A tryptophan on a loop, next to an aspartate and an arginine, marks the binding site on bacterial 3-demethylubiquinone-9 3-methyltransferase. The starting design, a 67-residue minibinder, pairs a strand with the target's sheet and lays two helices against the nearby aromatic side chains. All structures and binding effects here come from computation rather than measurement.

Target sequence: MLTVEFTVLGISCLGLNGGPAFQPSEAFSFQVATEDQAETDRYWNAIVGNGGQESACGWCKDRWGVSWQITPIALTRAYTSPDRAAASRAFQAMMTMKKIDVAAIEAAVRGVG

Starting design: SSEKKLLINIVVPFDADKQSPEEIAEIIKKNAKLAEEALRILANLIATNPKVREFYKEILKLIYESQ

Folding the sequences together gives this model.
Amino acid sequence: MLTVEFTVLGISCLGLNGGPAFQPSEAFSFQVATEDQAETDRYWNAIVGNGGQESACGWCKDRWGVSWQITPIALTRAYTSPDRAAASRAFQAMMTMKKIDVAAIEAAVRGVG
Amino acid sequence: SSEKKLLINIVVPFDADKQSPEEIAEIIKKNAKLAEEALRILANLIATNPKVREFYKEILKLIYESQ
Repeated sequence: MLTVEFTVLGISCLGLNGGPAFQPSEAFSFQVATEDQAETDRYWNAIVGNGGQESACGWCKDRWGVSWQITPIALTRAYTSPDRAAASRAFQAMMTMKKIDVAAIEAAVRGVG
Repeated sequence: SSEKKLLINIVVPFDADKQSPEEIAEIIKKNAKLAEEALRILANLIATNPKVREFYKEILKLIYESQ
């Protein structure tokens, strides 16, 4: 009963009815896949540069407090790699970042800092 | 087009070492309900606030039209 179905520019979403004042939790976020640093920067700047706030590990919040994670495919590949040591290095590199630095992730995967 | 570049994450914190399957299920239900509440508030803002609507329209254009 507390759900409302809606579409935001072609994206199916599920909304709740009757909650407290709007403060989206970090338990809910949008995640956007990107192909390279240029696309990552573009989406990051569109959110953070328009009243948003950056956070760790590719996370940011927009002006209205909605959380986003901007996730380059290089990071996703690192996490799903069967090379667990490379995945661990990529994770450790990500832990030092706000906006994801694709070159740094790729260097961590190769074992070069 | 309809390539999936945008996902909705519902992060559900639990500790399988400390919590039974029944407790984990309740945490999942609680966080899903909170996420649903947040989405309804956002939907209402998009429907009623032109600045919110314009932002979401522009960011989704960037996502889907940059392929």

The first mutant changes A to Q at position 38, in the binder's first helix, and is predicted to be a stronger binder than the starting design. Alanine makes no lasting contact, whereas glutamine reaches the ring of target F28, which plausibly accounts for the gain. The binder also shifts, giving up hydrogen bonds to target Y43 and S29. This mutant becomes the working design, the basis for further substitution.

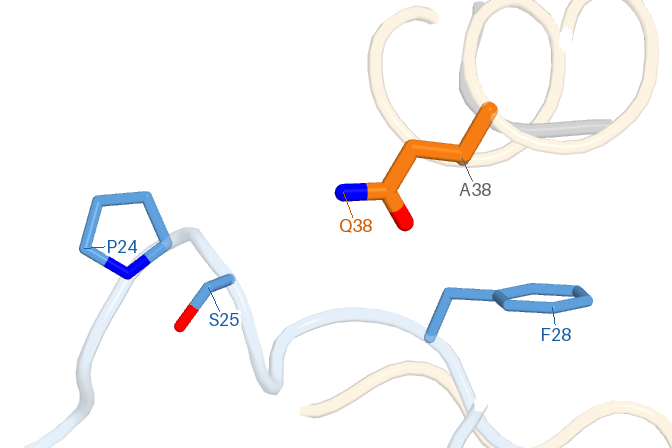
A to Q at position 38 near target P24, S25 and F28, with the old binder overlaid on the new pose (old side chain gray, new orange, target blue). In every panel, a dashed line is a polar contact in that particular model; the text counts only contacts that most of the models share.

Engineered into the working design, K to Y at position 5 and L to Q at position 7 greatly loosen predicted binding. The original residues, at the entrance to the binder's strand, pair with the backbone of target A33 and Q31. The mutant cannot be placed reliably, and neither substitution can be blamed individually.

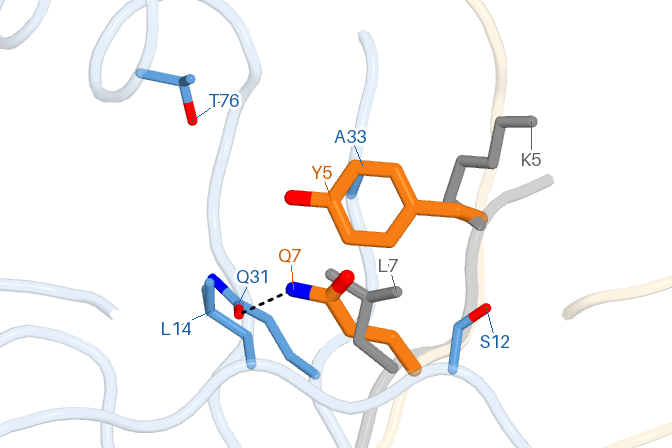
K to Y at position 5 and L to Q at position 7, with target Q31 and A33.

With I to P at position 8 and N to V at position 9, computed binding goes up. Proline keeps the strand's contacts with target F28 and F30 but loses a backbone hydrogen bond to S12. Valine, well suited to strands, still pairs with target S29 and touches Q31, without asparagine's hydrogen bond to the latter. The pose shifts, bringing binder V11 against target L16 and W59. Either substitution could be responsible, and both are kept.

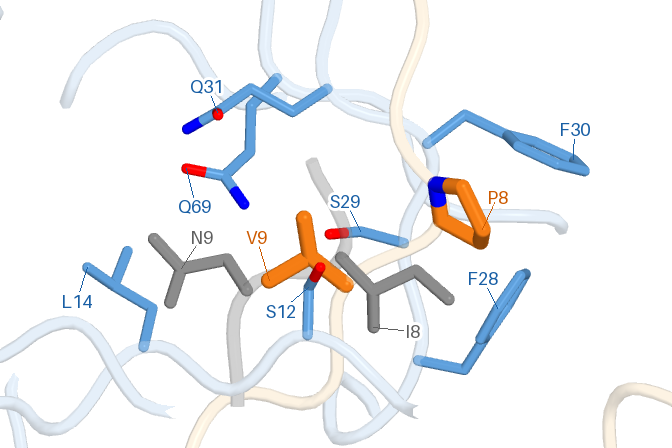
I to P at position 8 and N to V at position 9, with target F28, S29, F30 and Q31.

For D to I at position 15 with F to V at position 55, the prediction is much weakened binding, with no dependable pose. Binder D15, in a loop, only grazes the target, but F55, in the second helix, rests against target I47, D62 and W64, the loop tryptophan. Losing the phenyl ring is the likelier cause, though the pair cannot establish this.

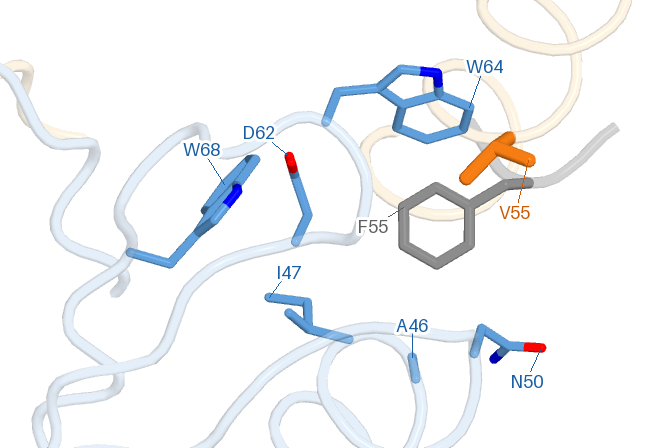
F to V at position 55, with target I47, D62 and W64.

The A to I variant at position 35 is modelled as a far weaker binder than the working design. This first-helix alanine lies against target F28. Isoleucine also touches target A27, but the binder's strand loses contacts with target I11, S12 and L16, suggesting that extra bulk here disturbs the strand's seating.

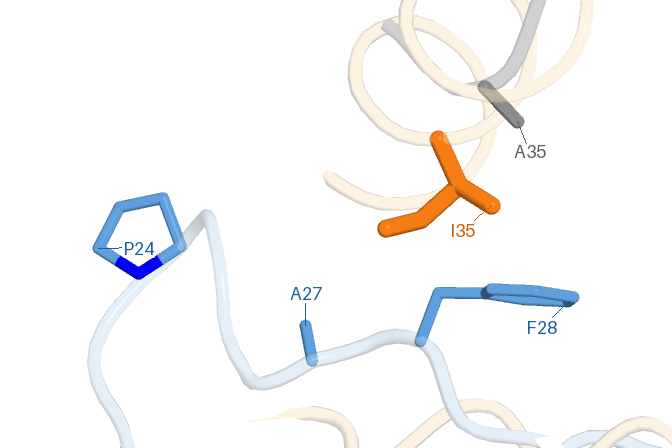
A to I at position 35, with target P24, A27 and F28.

Introduced alone, F to I at position 55 sharply loosens predicted binding and leaves the binder's placement uncertain. Hydrophobicity is apparently insufficient here: a short, branched side chain probably cannot span target I47, D62 and W64 as the flat ring does.

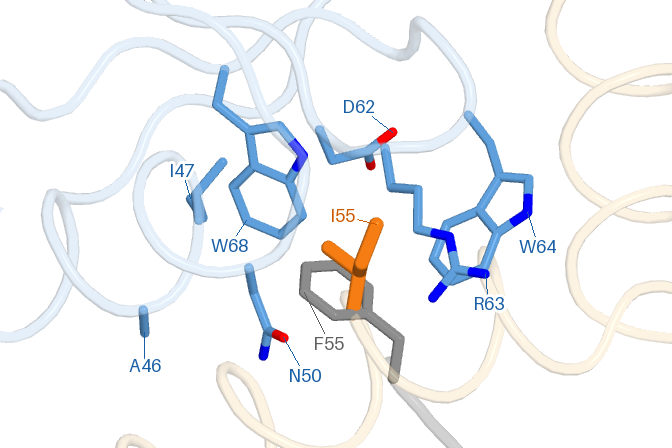
F to I at position 55, overlaid on the earlier pose beside target I47, D62 and W64.

With Q to A at position 38 and Y to F at position 56, computed binding falls steeply and no reliable complex emerges. In the working design, Q38 hydrogen-bonds to the backbone of target S25 and F28, while second-helix Y56 touches target F30 and W68 and hydrogen-bonds to D62. Each substitution removes a polar group that may help to locate its helix.

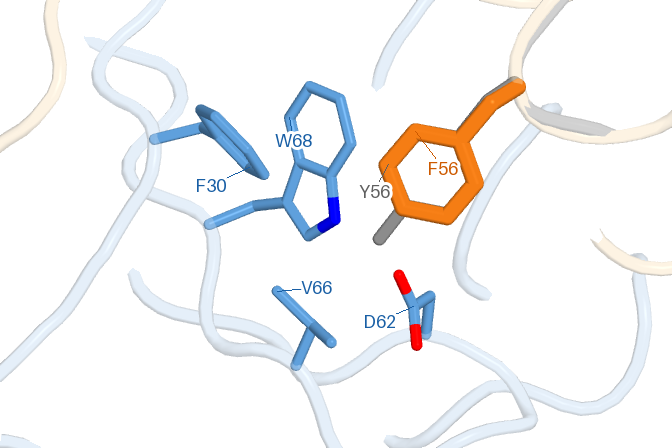
Y to F at position 56, overlaid on the earlier pose beside target F30, D62 and W68.

For F to W at position 14, at the end of the binder's strand, the prediction is weakened binding. The larger ring keeps target G15 and L16 and trades N17 for V4, while a backbone hydrogen bond to target G19 disappears. The indole seems to fit at some cost to backbone pairing.

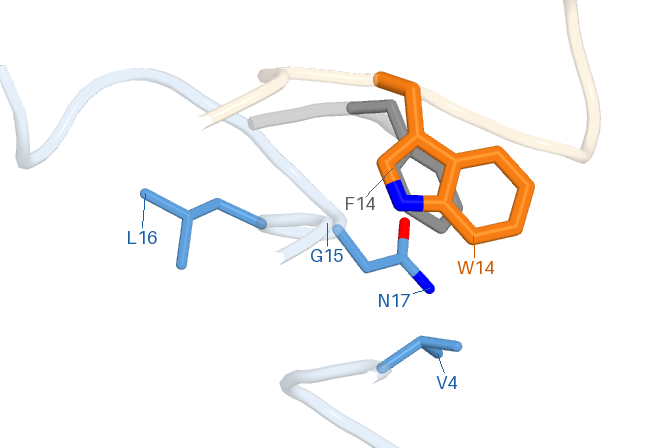
F to W at position 14, with target V4, G15, L16 and N17.

The mutant with Y to F at position 56 and L to I at position 62 is expected to be a far weaker binder, and has no trustworthy pose. It lacks the hydroxyl that bonds to target D62 and reshapes the second-helix side chain lying on target R42 and Y43. Both mutants without that hydroxyl fare badly, but neither isolates its loss.

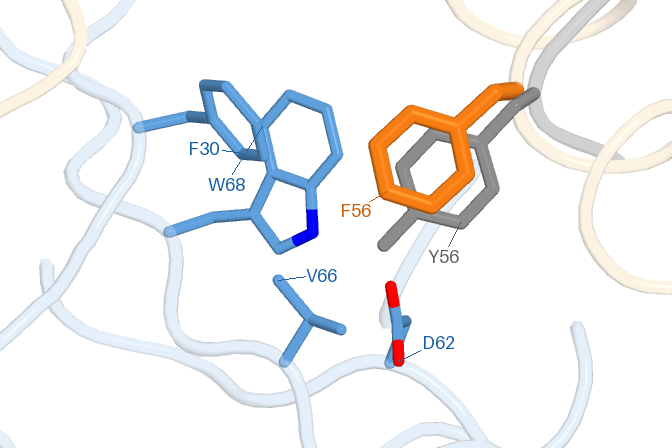
Y to F at position 56, with target F30, D62, V66 and W68.

Built into the working design, A to I at position 35 and I to L at position 63 severely loosen modelled binding, leaving the pose unresolved. Binder A35 normally meets target F28, and binder I63, in the second helix, meets target V32 and Y43. The substitution at 35 is damaging by itself, so little can be inferred about leucine.

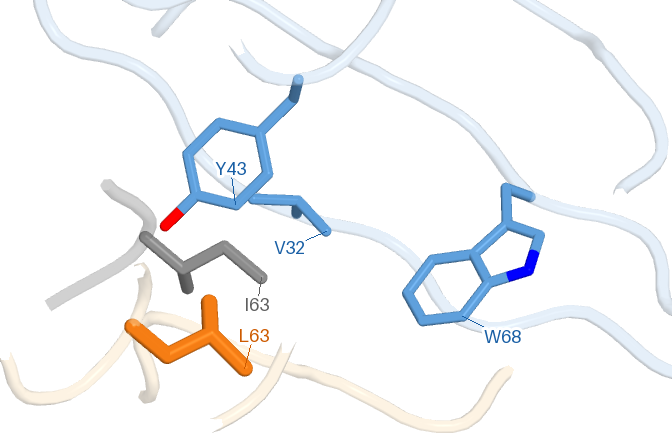
I to L at position 63, with target V32, Y43 and W68.

With I to F at position 63, predicted binding drops a long way. The ring still touches target V32 and Y43, but the backbone hydrogen bond to Y43 is gone, and new strand contacts with target C13 and F6 do not compensate. The ring may be too bulky, although the contacts hardly explain so large a loss.

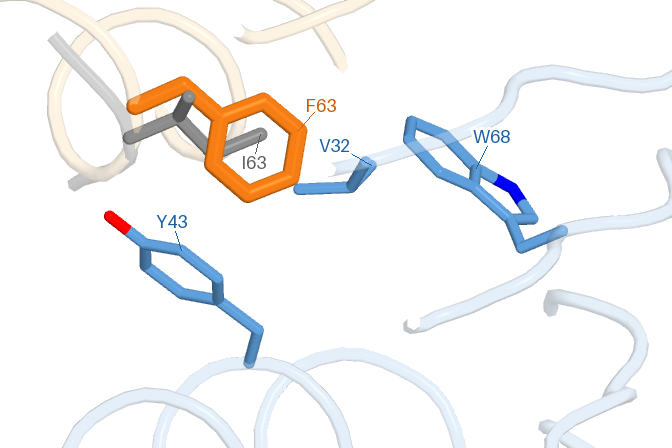
I to F at position 63, with target V32, Y43 and W68.

For L to I at position 39, computed binding is essentially unchanged. Either isomer leans from the first helix onto target F28, which suggests some tolerance of shape. Elsewhere, a contact with target C13 appears and one with A27 goes. The working design keeps leucine.

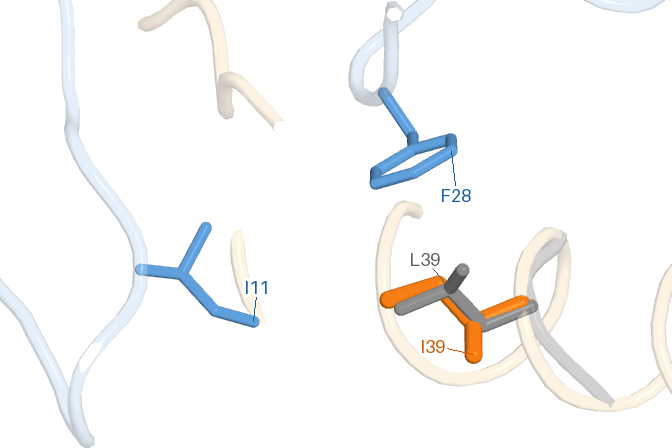
L to I at position 39, with target I11 and F28.

The mutant with Q to E at position 38 and I to L at position 63 is predicted to be a much weaker binder. Glutamate cannot donate hydrogen bonds as the amide does, and the links to the backbone of target S25 and F28 vanish. Leucine loses target V32, and the strand's contacts rearrange. Both substitutions may contribute.

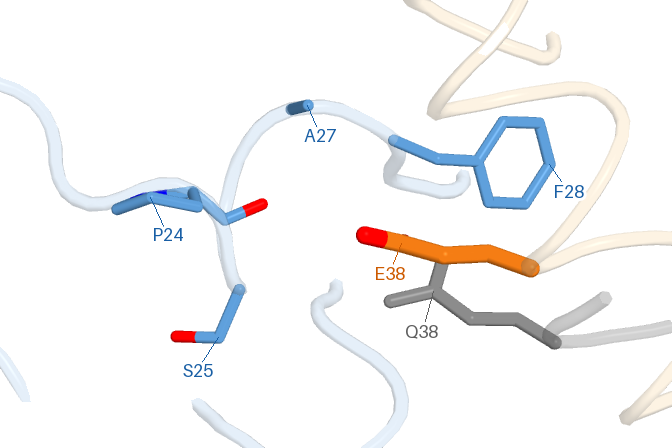
Q to E at position 38, with target P24, S25, A27 and F28.

Engineered into the strand, L to Q at position 7 and V to T at position 11 tighten predicted binding. Both preserve backbone pairing, and glutamine adds a hydrogen bond to target Q31. Threonine, branched like valine, touches target F22 in place of L16 and W59. The two are carried forward with shared credit. Since glutamine is accommodated here, tyrosine at 5 becomes the likelier cause of the loss in the second mutant.

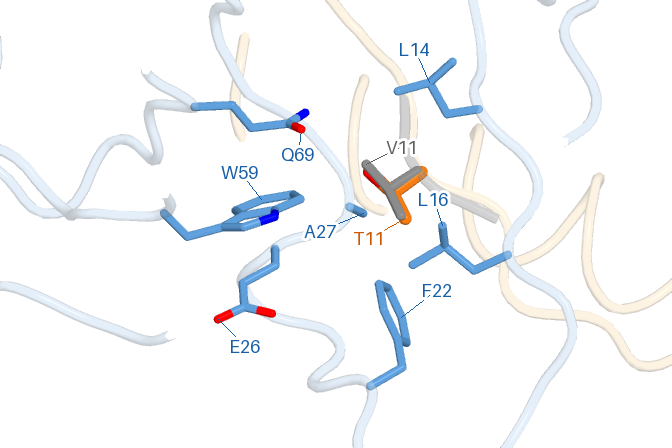
V to T at position 11, with target L16, F22, A27 and W59.

With K to E at position 4 and E to A at position 36, computed binding rises, and both join the working design. Loop position 4 only brushes target A33 with either charge, while the first-helix alanine gives up glutamate's contact with target L9. Binder A16 regains a backbone hydrogen bond to target N17, but the contacts offer no clear explanation.

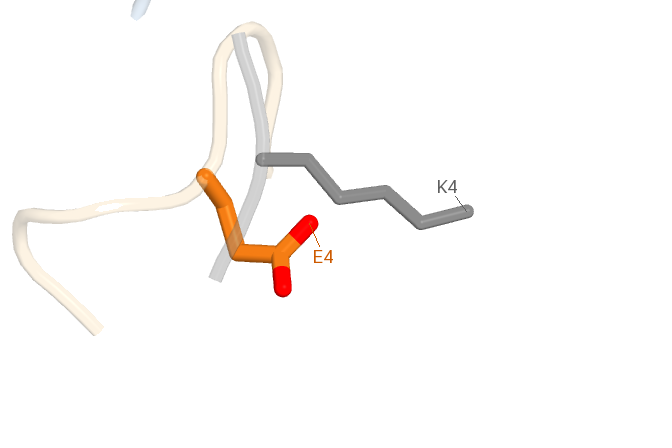
K to E at position 4, with no target residue near enough to show.

For I to D at position 10 with Q to L at position 38, the prediction is greatly weakened binding and no settled pose. Aspartate puts a charge where the strand's isoleucine meets target I11 and C13. Leucine cannot make glutamine's hydrogen bonds, now to the backbone of target P24, S25 and F28. Either mismatch could be costly.

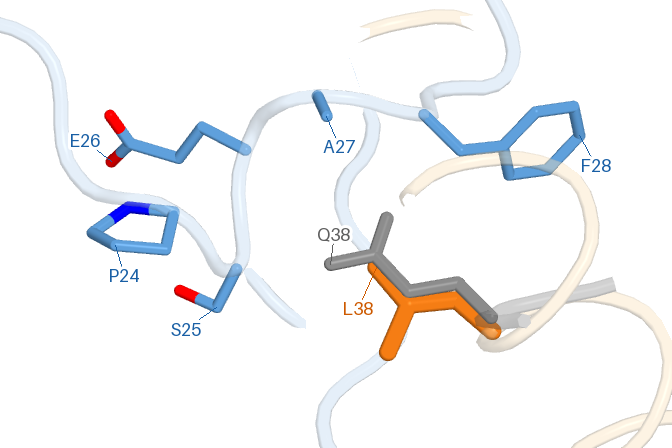
Q to L at position 38, overlaid on the earlier pose beside target P24, S25 and F28.

The mutant with I to M at position 10 and I to F at position 59 is modelled as a weaker binder. Methionine preserves strand pairing but loses target I11. Phenylalanine, in the second helix, adds target Y43 and A46 to I47 and W68, yet binder L42 and Y56 lose target V66 and F30 respectively. The ring may gain its contacts by displacing its neighbours.

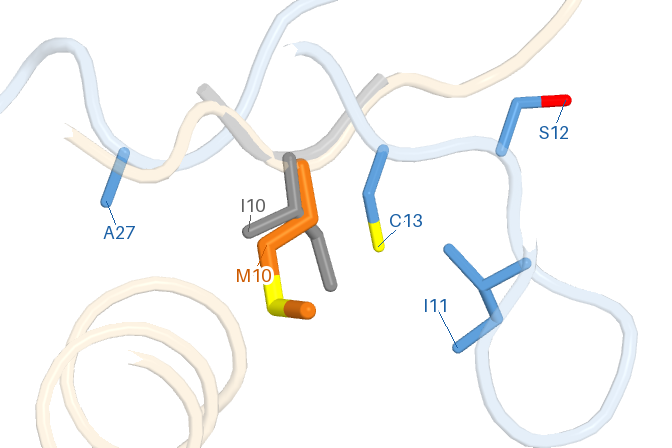
I to M at position 10, with target I11, S12 and C13.

Introduced together, A to G at position 47 and F to N at position 55 drastically loosen expected binding, and no convincing pose remains. Binder A47 has no stable target contact, though glycine could destabilize the first helix. Asparagine removes the ring beside target I47 and W64, and the loss agrees with the other replacements at 55.

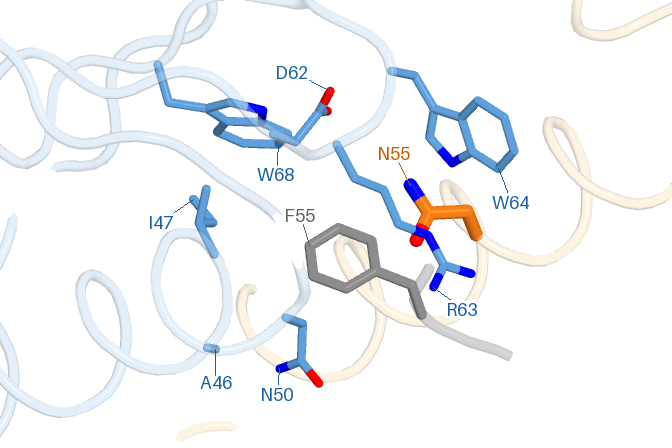
F to N at position 55, overlaid on the earlier pose beside target I47, D62 and W64.

The best design overall carries E4, Q7, P8, V9, T11, A36 and Q38. It is predicted to bind far better than the starting design, through a confidently modelled interface.

Final design: SSEEKLQPVITVPFDADKQSPEEIAEIIKKNAKLAAEQLRILANLIATNPKVREFYKEILKLIYESQ

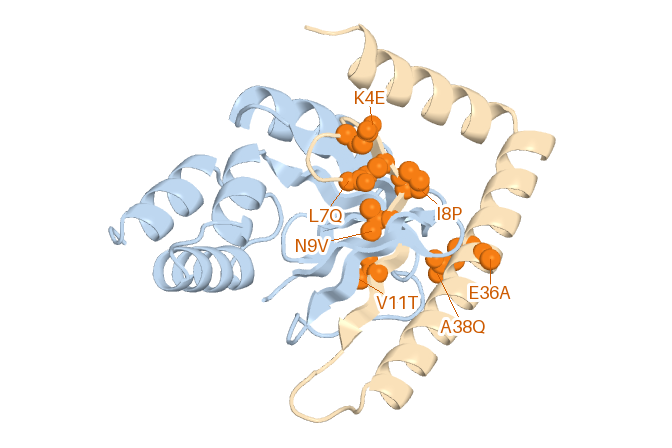
The final complex, with the target pale blue, the binder pale orange and side chains that differ from the start as orange spheres.

The predictions favor a binder whose positions 5 to 14 pair with two stretches of target backbone, A27 to A33 and S12 to G18. Isoleucine suits position 10 and phenylalanine position 14, while P8 with V9, and Q7 with T11, are favored as pairs. Around target F28, the first helix does best with a small residue at 35, a hydrogen-bonding amide at 38, and leucine or isoleucine at 39. In the second helix, the models prefer phenylalanine at 55 against target W64, probably tyrosine at 56 for target D62, and aliphatic side chains at 59, 62 and 63.

The clearest things to avoid are added bulk at binder positions 14, 35 and 63 and loss of the ring at 55. On the less direct evidence of paired substitutions, the predictions also disfavor tyrosine at 5, a negative charge at 10, and removal of the amide at 38 or the hydroxyl at 56.